We start with a nanobody that rests its CDR1 loop against a DUF2288 domain-containing protein from Thioalkalivibrio, with CDR2 and CDR3 touching alongside. All the structures and binding outcomes here are computed, and none is measured.

The target: MSEPSDLPVEPPADPEAEIPIEEEAGPIRWSELMPHFARGVVIRVAPELDLIEVARAFRDDATHEVSAWLTSGQVARASDEDARRWTEADPVFTAIVAAPWVLAQERTTAH

The starting nanobody: QVQLVESGGGLVQAGGSLRLSCAASGSFFGLYDMGWYRQAPGKQRELVAVITYNGRTNYADSVEGRSTISSDNAKNTVYLQLSSLKPEDTAVYYCNAFSALSPSGAGDLDYWGQGTQVTVSS

Predicted starting complex, target first:
């Protein structure tokens, strides 16, 4: 049993230590994200959204905000069409865990 | 986190039709695939139909051509329309919400309703 090496850092075991949510995000390639997609837990986050804001909304169960993003299509469970596209490109994402979900946003090369 | 309540079961004569409903409540309904299963007395629970979060459908051979699964995301509700009912369709029908096509037992992502009885008389 091994942890996936390319997932973002899990929350710390030390309850007195708080890690800023921004530091829980990290890069992952599609090829390393794909096993999580196969389990149905990958959430695609549109590039115009602030990934950290979305992660907070998921963790806080902010149903109003998340429902709005689902309705607009800015947040969605990754589809088979997404997976086909990503398999060809093998992009890098910024990803963060909001258990049981893995929120993933394609990185832009501009930064 | 998802709670599921089935309704619409009952007694119906062979050849008849029923529409089963599954009302979902809780967080983020639109992220889950939904399924209908059934279990007749003395038999294992079997898949009847699946609708994915993005609307694709699959049916068990035993009901293909006689059933339609659909969803109304505005009402957080999934429907199973059964027609041309036969006595062998008699079973408890269960709604299931899941995000992976893995077997039941994926714990955190596999929610079940309590079931609704369908009885088809000859």
């Amino acid at each position: 049993m091994s942890e996936p090496s390319d997932l973002p850092v899990e929350p710390p075991a030390d309850p007195e230590a708080e890690i800023p949510i921004e530091e829980e995000a990290g890069p992952i390639r599609w090829s390393e994200l794909m096993p999580h997609f196969a389990r149905g837990v990958v959430i695609r986050v549109a590039p115009e959204l602030d990934l950290i804001e979305v992660a907070r909304a998921f963790r806080d169960d902010a149903t109003h905000e998340v429902s709005a993003w689902l309705t607009s299509g800015q947040v969605a469970r990754a589809s088979d069409e997404d997976a086909r596209r990503w398999t060809e490109a093998d992009p890098v994402f910024t990803a963060i865990v909001a258990a049981p979900w893995v929120l993933a946003q394609e990185r832009t090369t501009a930064h | 986190q998802v709670q599921l309540v089935e309704s619409g079961g009952g007694l119906v004569q062979a050849g008849g039709s029923l529409r089963l409903s599954c009302a979902a409540s809780g967080s983020f309904f639109g992220l889950y695939d939904m399924g209908w299963y059934r279990q007749a007395p003395g038999k294992q629970r079997e898949l009847v139909a699946v609708i994915t979060y993005n609307g694709r459908t699959n049916y068990a051979d035993s009901v293909e051509g006689r059933s339609t699964i659909s969803s109304d995301n505005a009402k957080n509700t999934v429907y199973l329309q059964l027609s041309s009912l036969k006595p062998e369709d008699t079973a408890v029908y269960y709604c299931n919400a899941f995000s992976a096509l893995s077997p039941s037992g994926a714990g955190d992502l596999d929610y079940w309703g309590q079931g609704t009885q369908v009885t088809v008389s000859s």

Numbering runs sequentially along each chain, not by an antibody scheme. In CDR1, S27 hydrogen-bonds to the target's D61, and F28 lies against its F58, D61 and V66. The binder's L31 nestles among target I43, F58, L70 and W101, and binder Y32, S99 and L109 cover the target's P100 and W101. Target R77 forms a salt bridge with the binder's D33 and hydrogen bonds with the backbone of its L31 and S99. From CDR2, Y53 leans on target R77 and S79 and hydrogen-bonds to the backbone of R77, A78 and S79.

Our first candidate is D33E, and compared with the starting design it shows a large loss of predicted affinity. The aspartate pairs with target R77, whereas the glutamate variant cannot be placed on the target reliably. The charge is the same, so the extra methylene probably spoils the geometry. We keep the starting design.

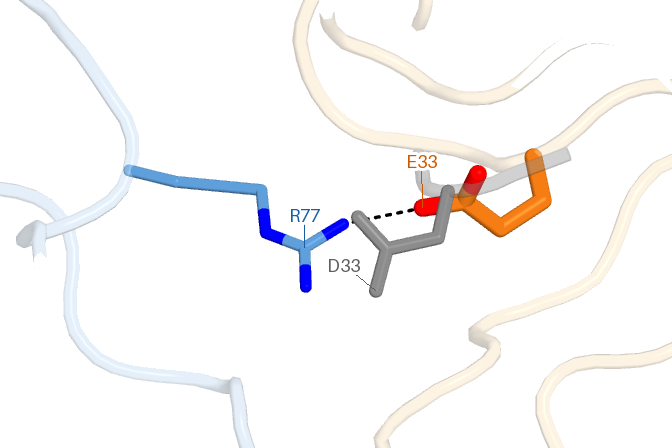
D33E beside target R77, with the old side chain in gray, the new one in orange and target residues in blue. Dashes in these pictures mark polar contacts in a single prediction; some don't hold up in repeat predictions, and the text doesn't count them.

Y53F/R56K is likely beneficial for binding, according to the prediction. Without the hydroxyl, position 53 gives up its hydrogen bonds, but the ring still rests on target R77 and S79. Neither residue at 56 holds a steady contact. Elsewhere, binder D108 gains a salt bridge to target R39, and binder L109 reaches target W101. The ring may matter more than its hydroxyl, though this pair cannot assign credit. Both substitutions go forward.

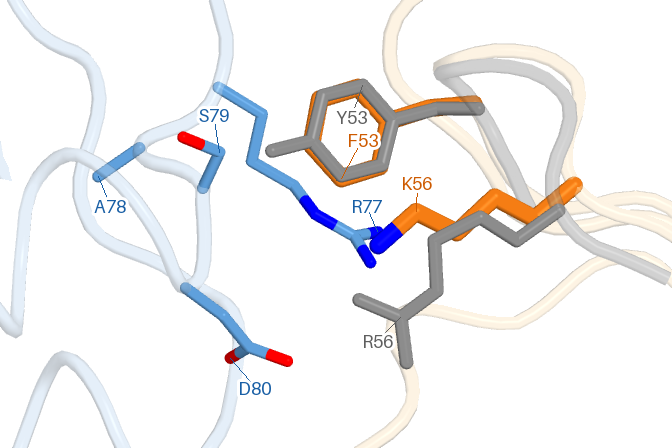
Y53F/R56K with target R77, A78, S79 and D80.

For L31P/S99I, the modelled strength of binding shrinks sharply, and the binder finds no dependable placement. Proline would remove the leucine from its hydrophobic pocket and constrain a backbone that bonds to target R77. Isoleucine adds bulk where S99 meets target W101. Either could be responsible, and we keep neither.

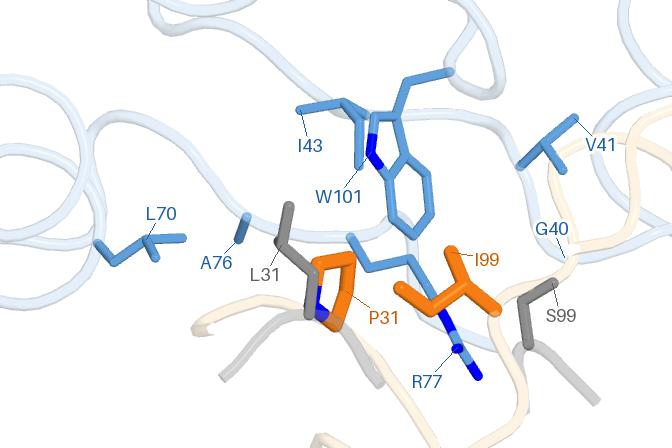
L31P/S99I laid onto the earlier design's pose, with target residues including I43, L70, R77 and W101.

Against the best design so far, the binder carrying L31A/S102P shows a steep drop in predicted affinity, and its position on the target is uncertain. S102 only grazes target A38, while alanine is too short to replace L31 among target I43, F58, L70 and W101. An emptied pocket is the natural suspect, though proline could also distort CDR3.

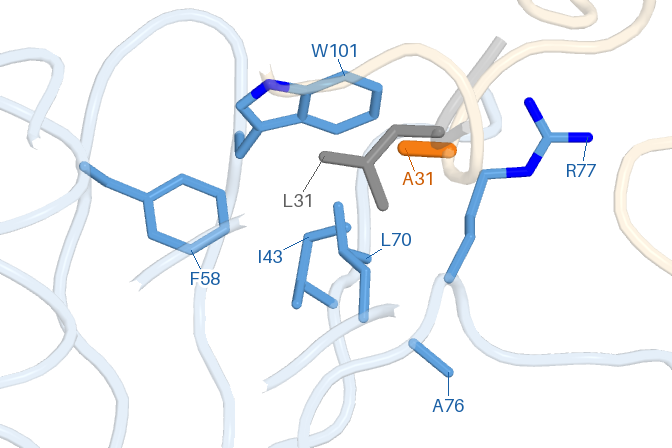
L31A with target I43, F58, L70, A76, R77 and W101.

F28V/D33Y is predicted to be highly detrimental to binding, and no trustworthy arrangement of the complex emerges. Valine offers less surface than the ring lying against target F58 and V66, and tyrosine cannot form the salt bridge to target R77. With both contacts disturbed at once, we cannot divide the blame.

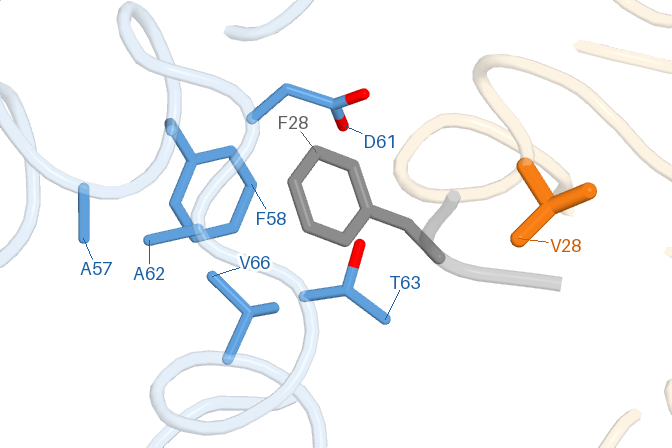
F28V laid onto the earlier design's pose, with target residues including F58, D61, T63 and V66.

With F29I, predicted binding grows stronger. Neither side chain makes lasting contact with the target, so the effect is presumably indirect, perhaps through the shape of CDR1. Binder F28 and framework N76 now touch target T63, and binder S99 hydrogen-bonds to the backbone of target G40. In exchange, S27 lets go of target D61, and S99 leaves target W101. We carry I29 forward.

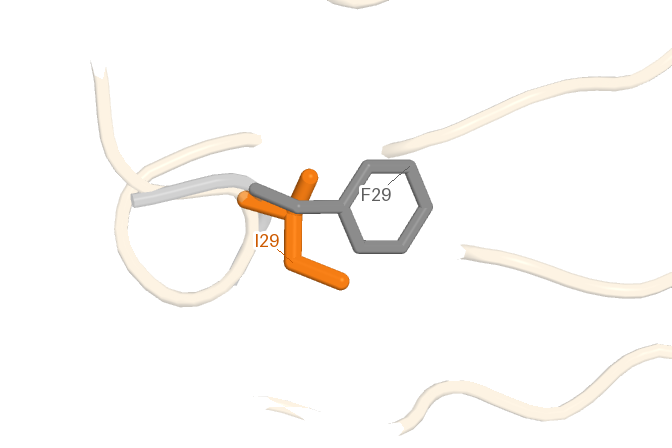
F29I, with no target residue near enough to draw.

Next is Y32R/L101W, which shows a loss of computed affinity relative to the best design so far. Arginine still lies against the target's W101, but the binder's new tryptophan merely brushes target A38 and R39, where leucine sat against F37 and G40. The D33 salt bridge disappears, as do the contacts of F53 with target S79 and of S99 with target G40. Added bulk, or a positive charge beside D33, may unsettle this region.

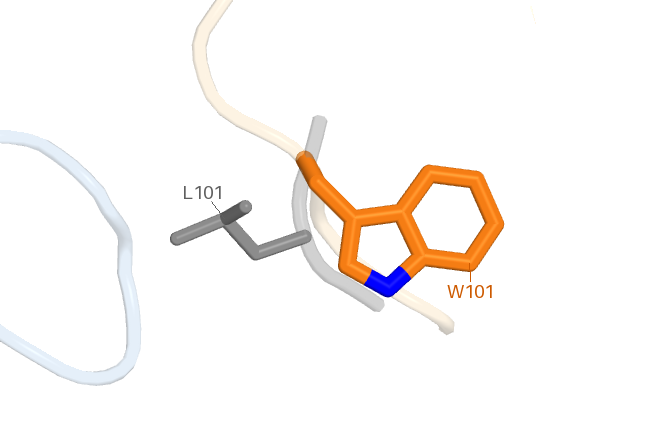
L101W with the old binder laid onto the new pose, and no target residue near enough to draw.

G30R is likely detrimental to binding in the model. Glycine only skims target L70, while arginine lies along it and hydrogen-bonds to target T71. But binder N76 loses target T63, and S99 trades its hydrogen bonds to target G40 and R77 for one to the R39 backbone and one from its own backbone to R77. The new contacts apparently do not pay for that rearrangement, so glycine stays.

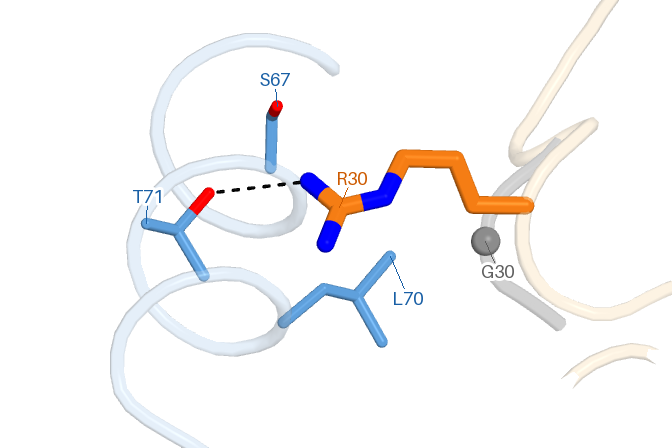
G30R with target S67, L70 and T71.

For the F28H/D108P variant, predicted binding weakens greatly. Phenylalanine covers target F58, D61, T63 and V66, but the more polar histidine shifts to V66, S67 and L70. Proline still touches target R39, without the salt bridge. Binder L31 also loses target I43, N76 loses T63, and S99 loses G40. The hydrophobic core seems to loosen, though either substitution could contribute.

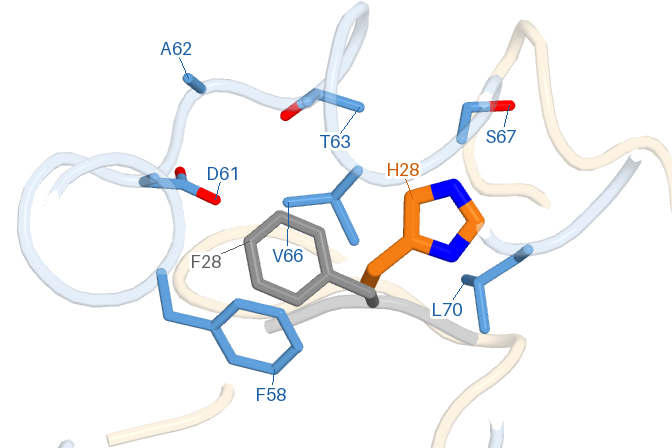
F28H with target residues including F58, T63, V66, S67 and L70.

Compared with the best design so far, N54D/A100G shows a gain in predicted affinity. Position 54 gives up a faint touch on target S79, and position 100 now grazes target R39 as well as R77. The backbone of binder F98 gains a hydrogen bond to R77, and S99 settles against the same arginine, although D108 loses its salt bridge to target R39. Glycine may let CDR3 fit more closely. We keep both substitutions.

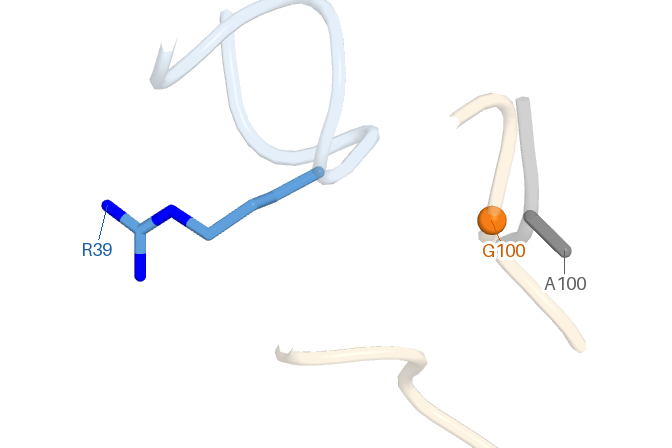
A100G beside target R39.

G100A on its own is predicted to be very harmful to binding. Alanine keeps only a light touch on target R77, and the F98 backbone bond to R77 goes. Farther off, binder G26 loses its backbone bond to target D61, and N73 leaves target S67. This isolates position 100: even a methyl group seems to crowd the loop or restrict its backbone. Glycine stays.

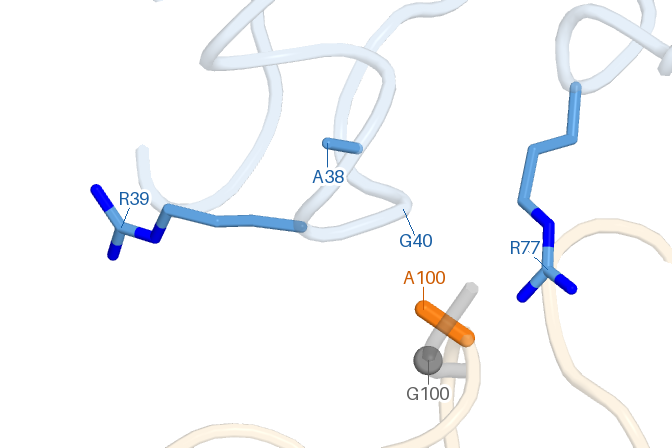
G100A with target A38, R39, G40 and R77.

For K56R/G100A, the computed strength of binding falls a long way. Position 56 stays clear of the target. With alanine at 100, the backbone bonds from G26 to target D61 and from F98 to target R77 again vanish, and S99 no longer rests against R77. The D108 salt bridge to target R39 returns, but evidently cannot compensate.

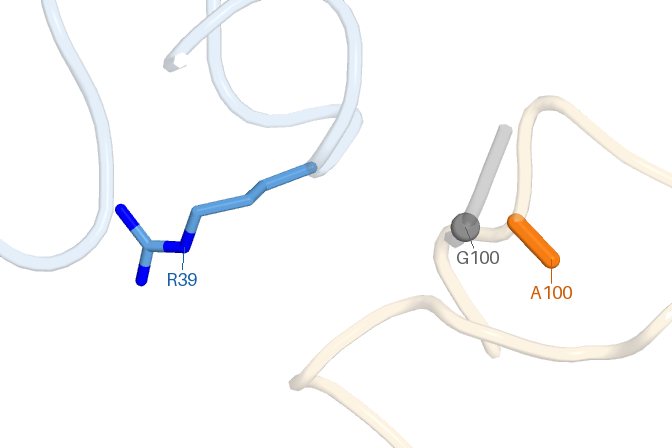
G100A beside target R39.

The binder carrying D54N/K56R shows essentially no change in predicted affinity. Neither position engages the target steadily, before or after. Since we can remove the charge at 54 at no clear cost, the earlier gain from N54D/A100G most likely belongs to the glycine. The best design so far is unchanged.

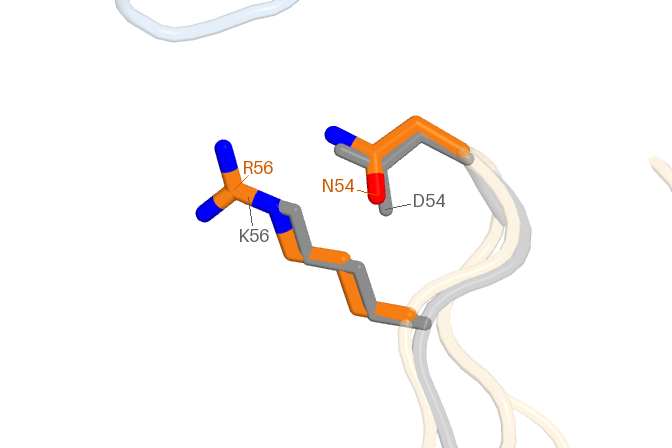
D54N/K56R, with no target residue near enough to draw.

K56R alone is expected to be neutral for binding. Lysine and arginine are both positive, and neither holds on to the target here. That points to F53 as the useful half of Y53F/R56K, although the background has changed since then. We retain lysine.

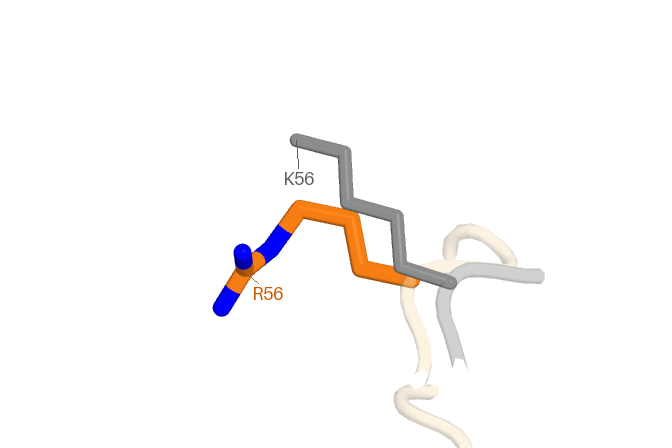
K56R, with no target residue near enough to draw.

With G107V, predicted binding persists at about the same strength. Glycine only brushes target R39, and valine makes no steady contact at all. This part of CDR3 appears to have room for a side chain but gains nothing from valine, so we leave it as it is.

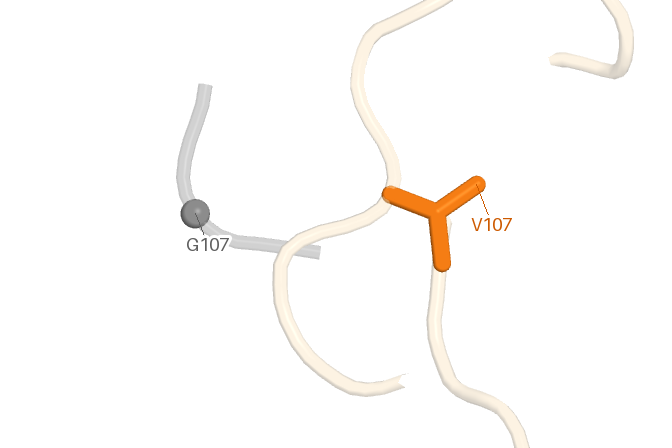
G107V with the old binder laid onto the new pose, and no target residue near enough to draw.

Relative to the best design so far, F28M/A106P shows a large loss of modelled affinity. Methionine, like histidine, abandons target F58, D61 and T63 for V66, S67 and L70, while proline gives up a slight touch on target R39. Binder G26, L31 and N73 lose target D61, I43 and S67, respectively. Hydrophobicity alone may not substitute for the flat phenyl ring, though the proline clouds that reading.

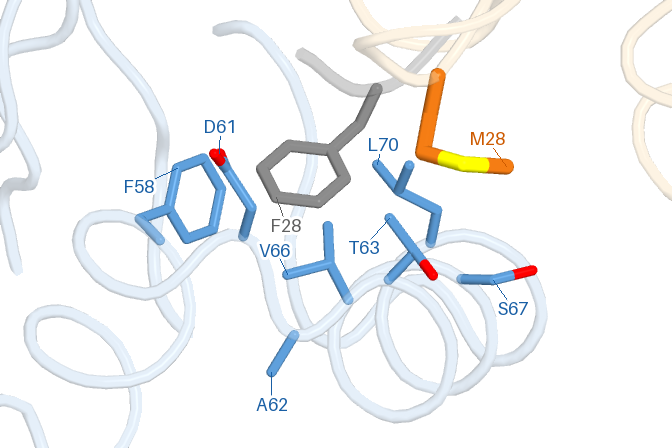
F28M with target residues including F58, T63, V66, S67 and L70.

D33Q/G100H is likely to be strongly detrimental to predicted binding. Neutral glutamine loses the salt bridge to target R77, and histidine makes only glancing contact with target R39, G40 and R77. Binder L31 gains target R77 but loses L70, and binder L101 reaches target V41. F53 leaves target S79, and the F98 backbone bond breaks. Both substitutions plausibly disrupt the grip around R77.

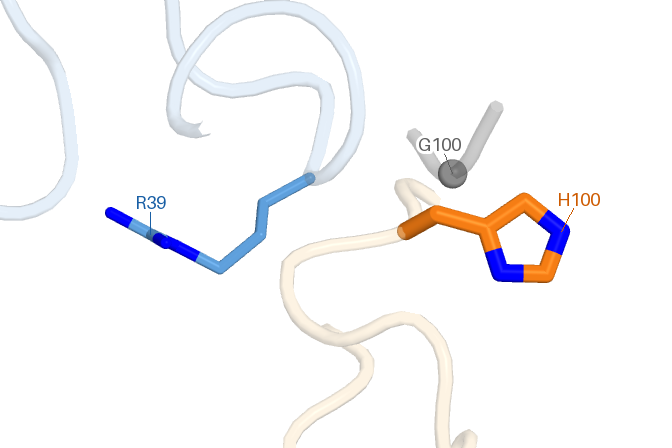
G100H beside target R39.

The best design overall therefore carries F29I/Y53F/N54D/R56K/A100G. It is predicted to bind far better than the starting nanobody, with a confidently modelled interface.

Its sequence: QVQLVESGGGLVQAGGSLRLSCAASGSFIGLYDMGWYRQAPGKQRELVAVITFDGKTNYADSVEGRSTISSDNAKNTVYLQLSSLKPEDTAVYYCNAFSGLSPSGAGDLDYWGQGTQVTVSS

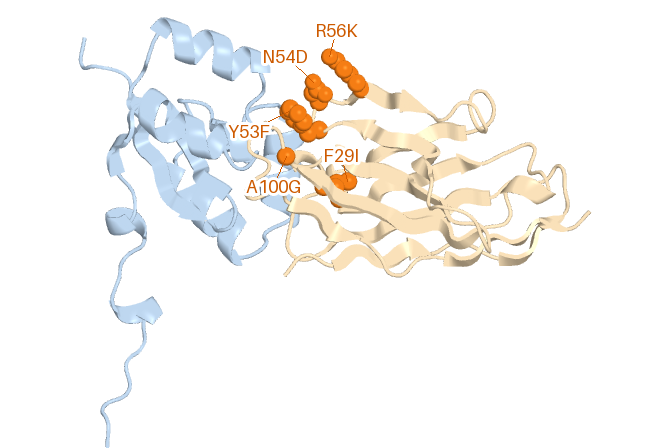
The final complex, with the target in pale blue, the binder in pale orange and the side chains that differ from the start as orange spheres.

So what does this target want? The predictions favor a close fit around its R77: a short acidic side chain, aspartate, at binder position 33, a phenyl ring at 53, and hydrogen bonds from S99 and the backbone of L31 and F98. They favor glycine at 100, which seems to make that fit possible.

They also favor covering the target's hydrophobic surface, with phenylalanine at binder position 28 against target F58, T63 and V66, and leucine at 31 among target I43, F58, L70 and W101. Every candidate altering either position fares much worse, though always with a second substitution. Binder Y32 and L109 cover target W101, and isoleucine at 29 appears to help from behind the interface. Binder positions 54, 56 and 107 tolerate the alternatives tried.

The predictions argue against lengthening or neutralizing D33, adding a side chain at 100, or placing arginine at 30, where extra contacts with the target come with weaker computed binding.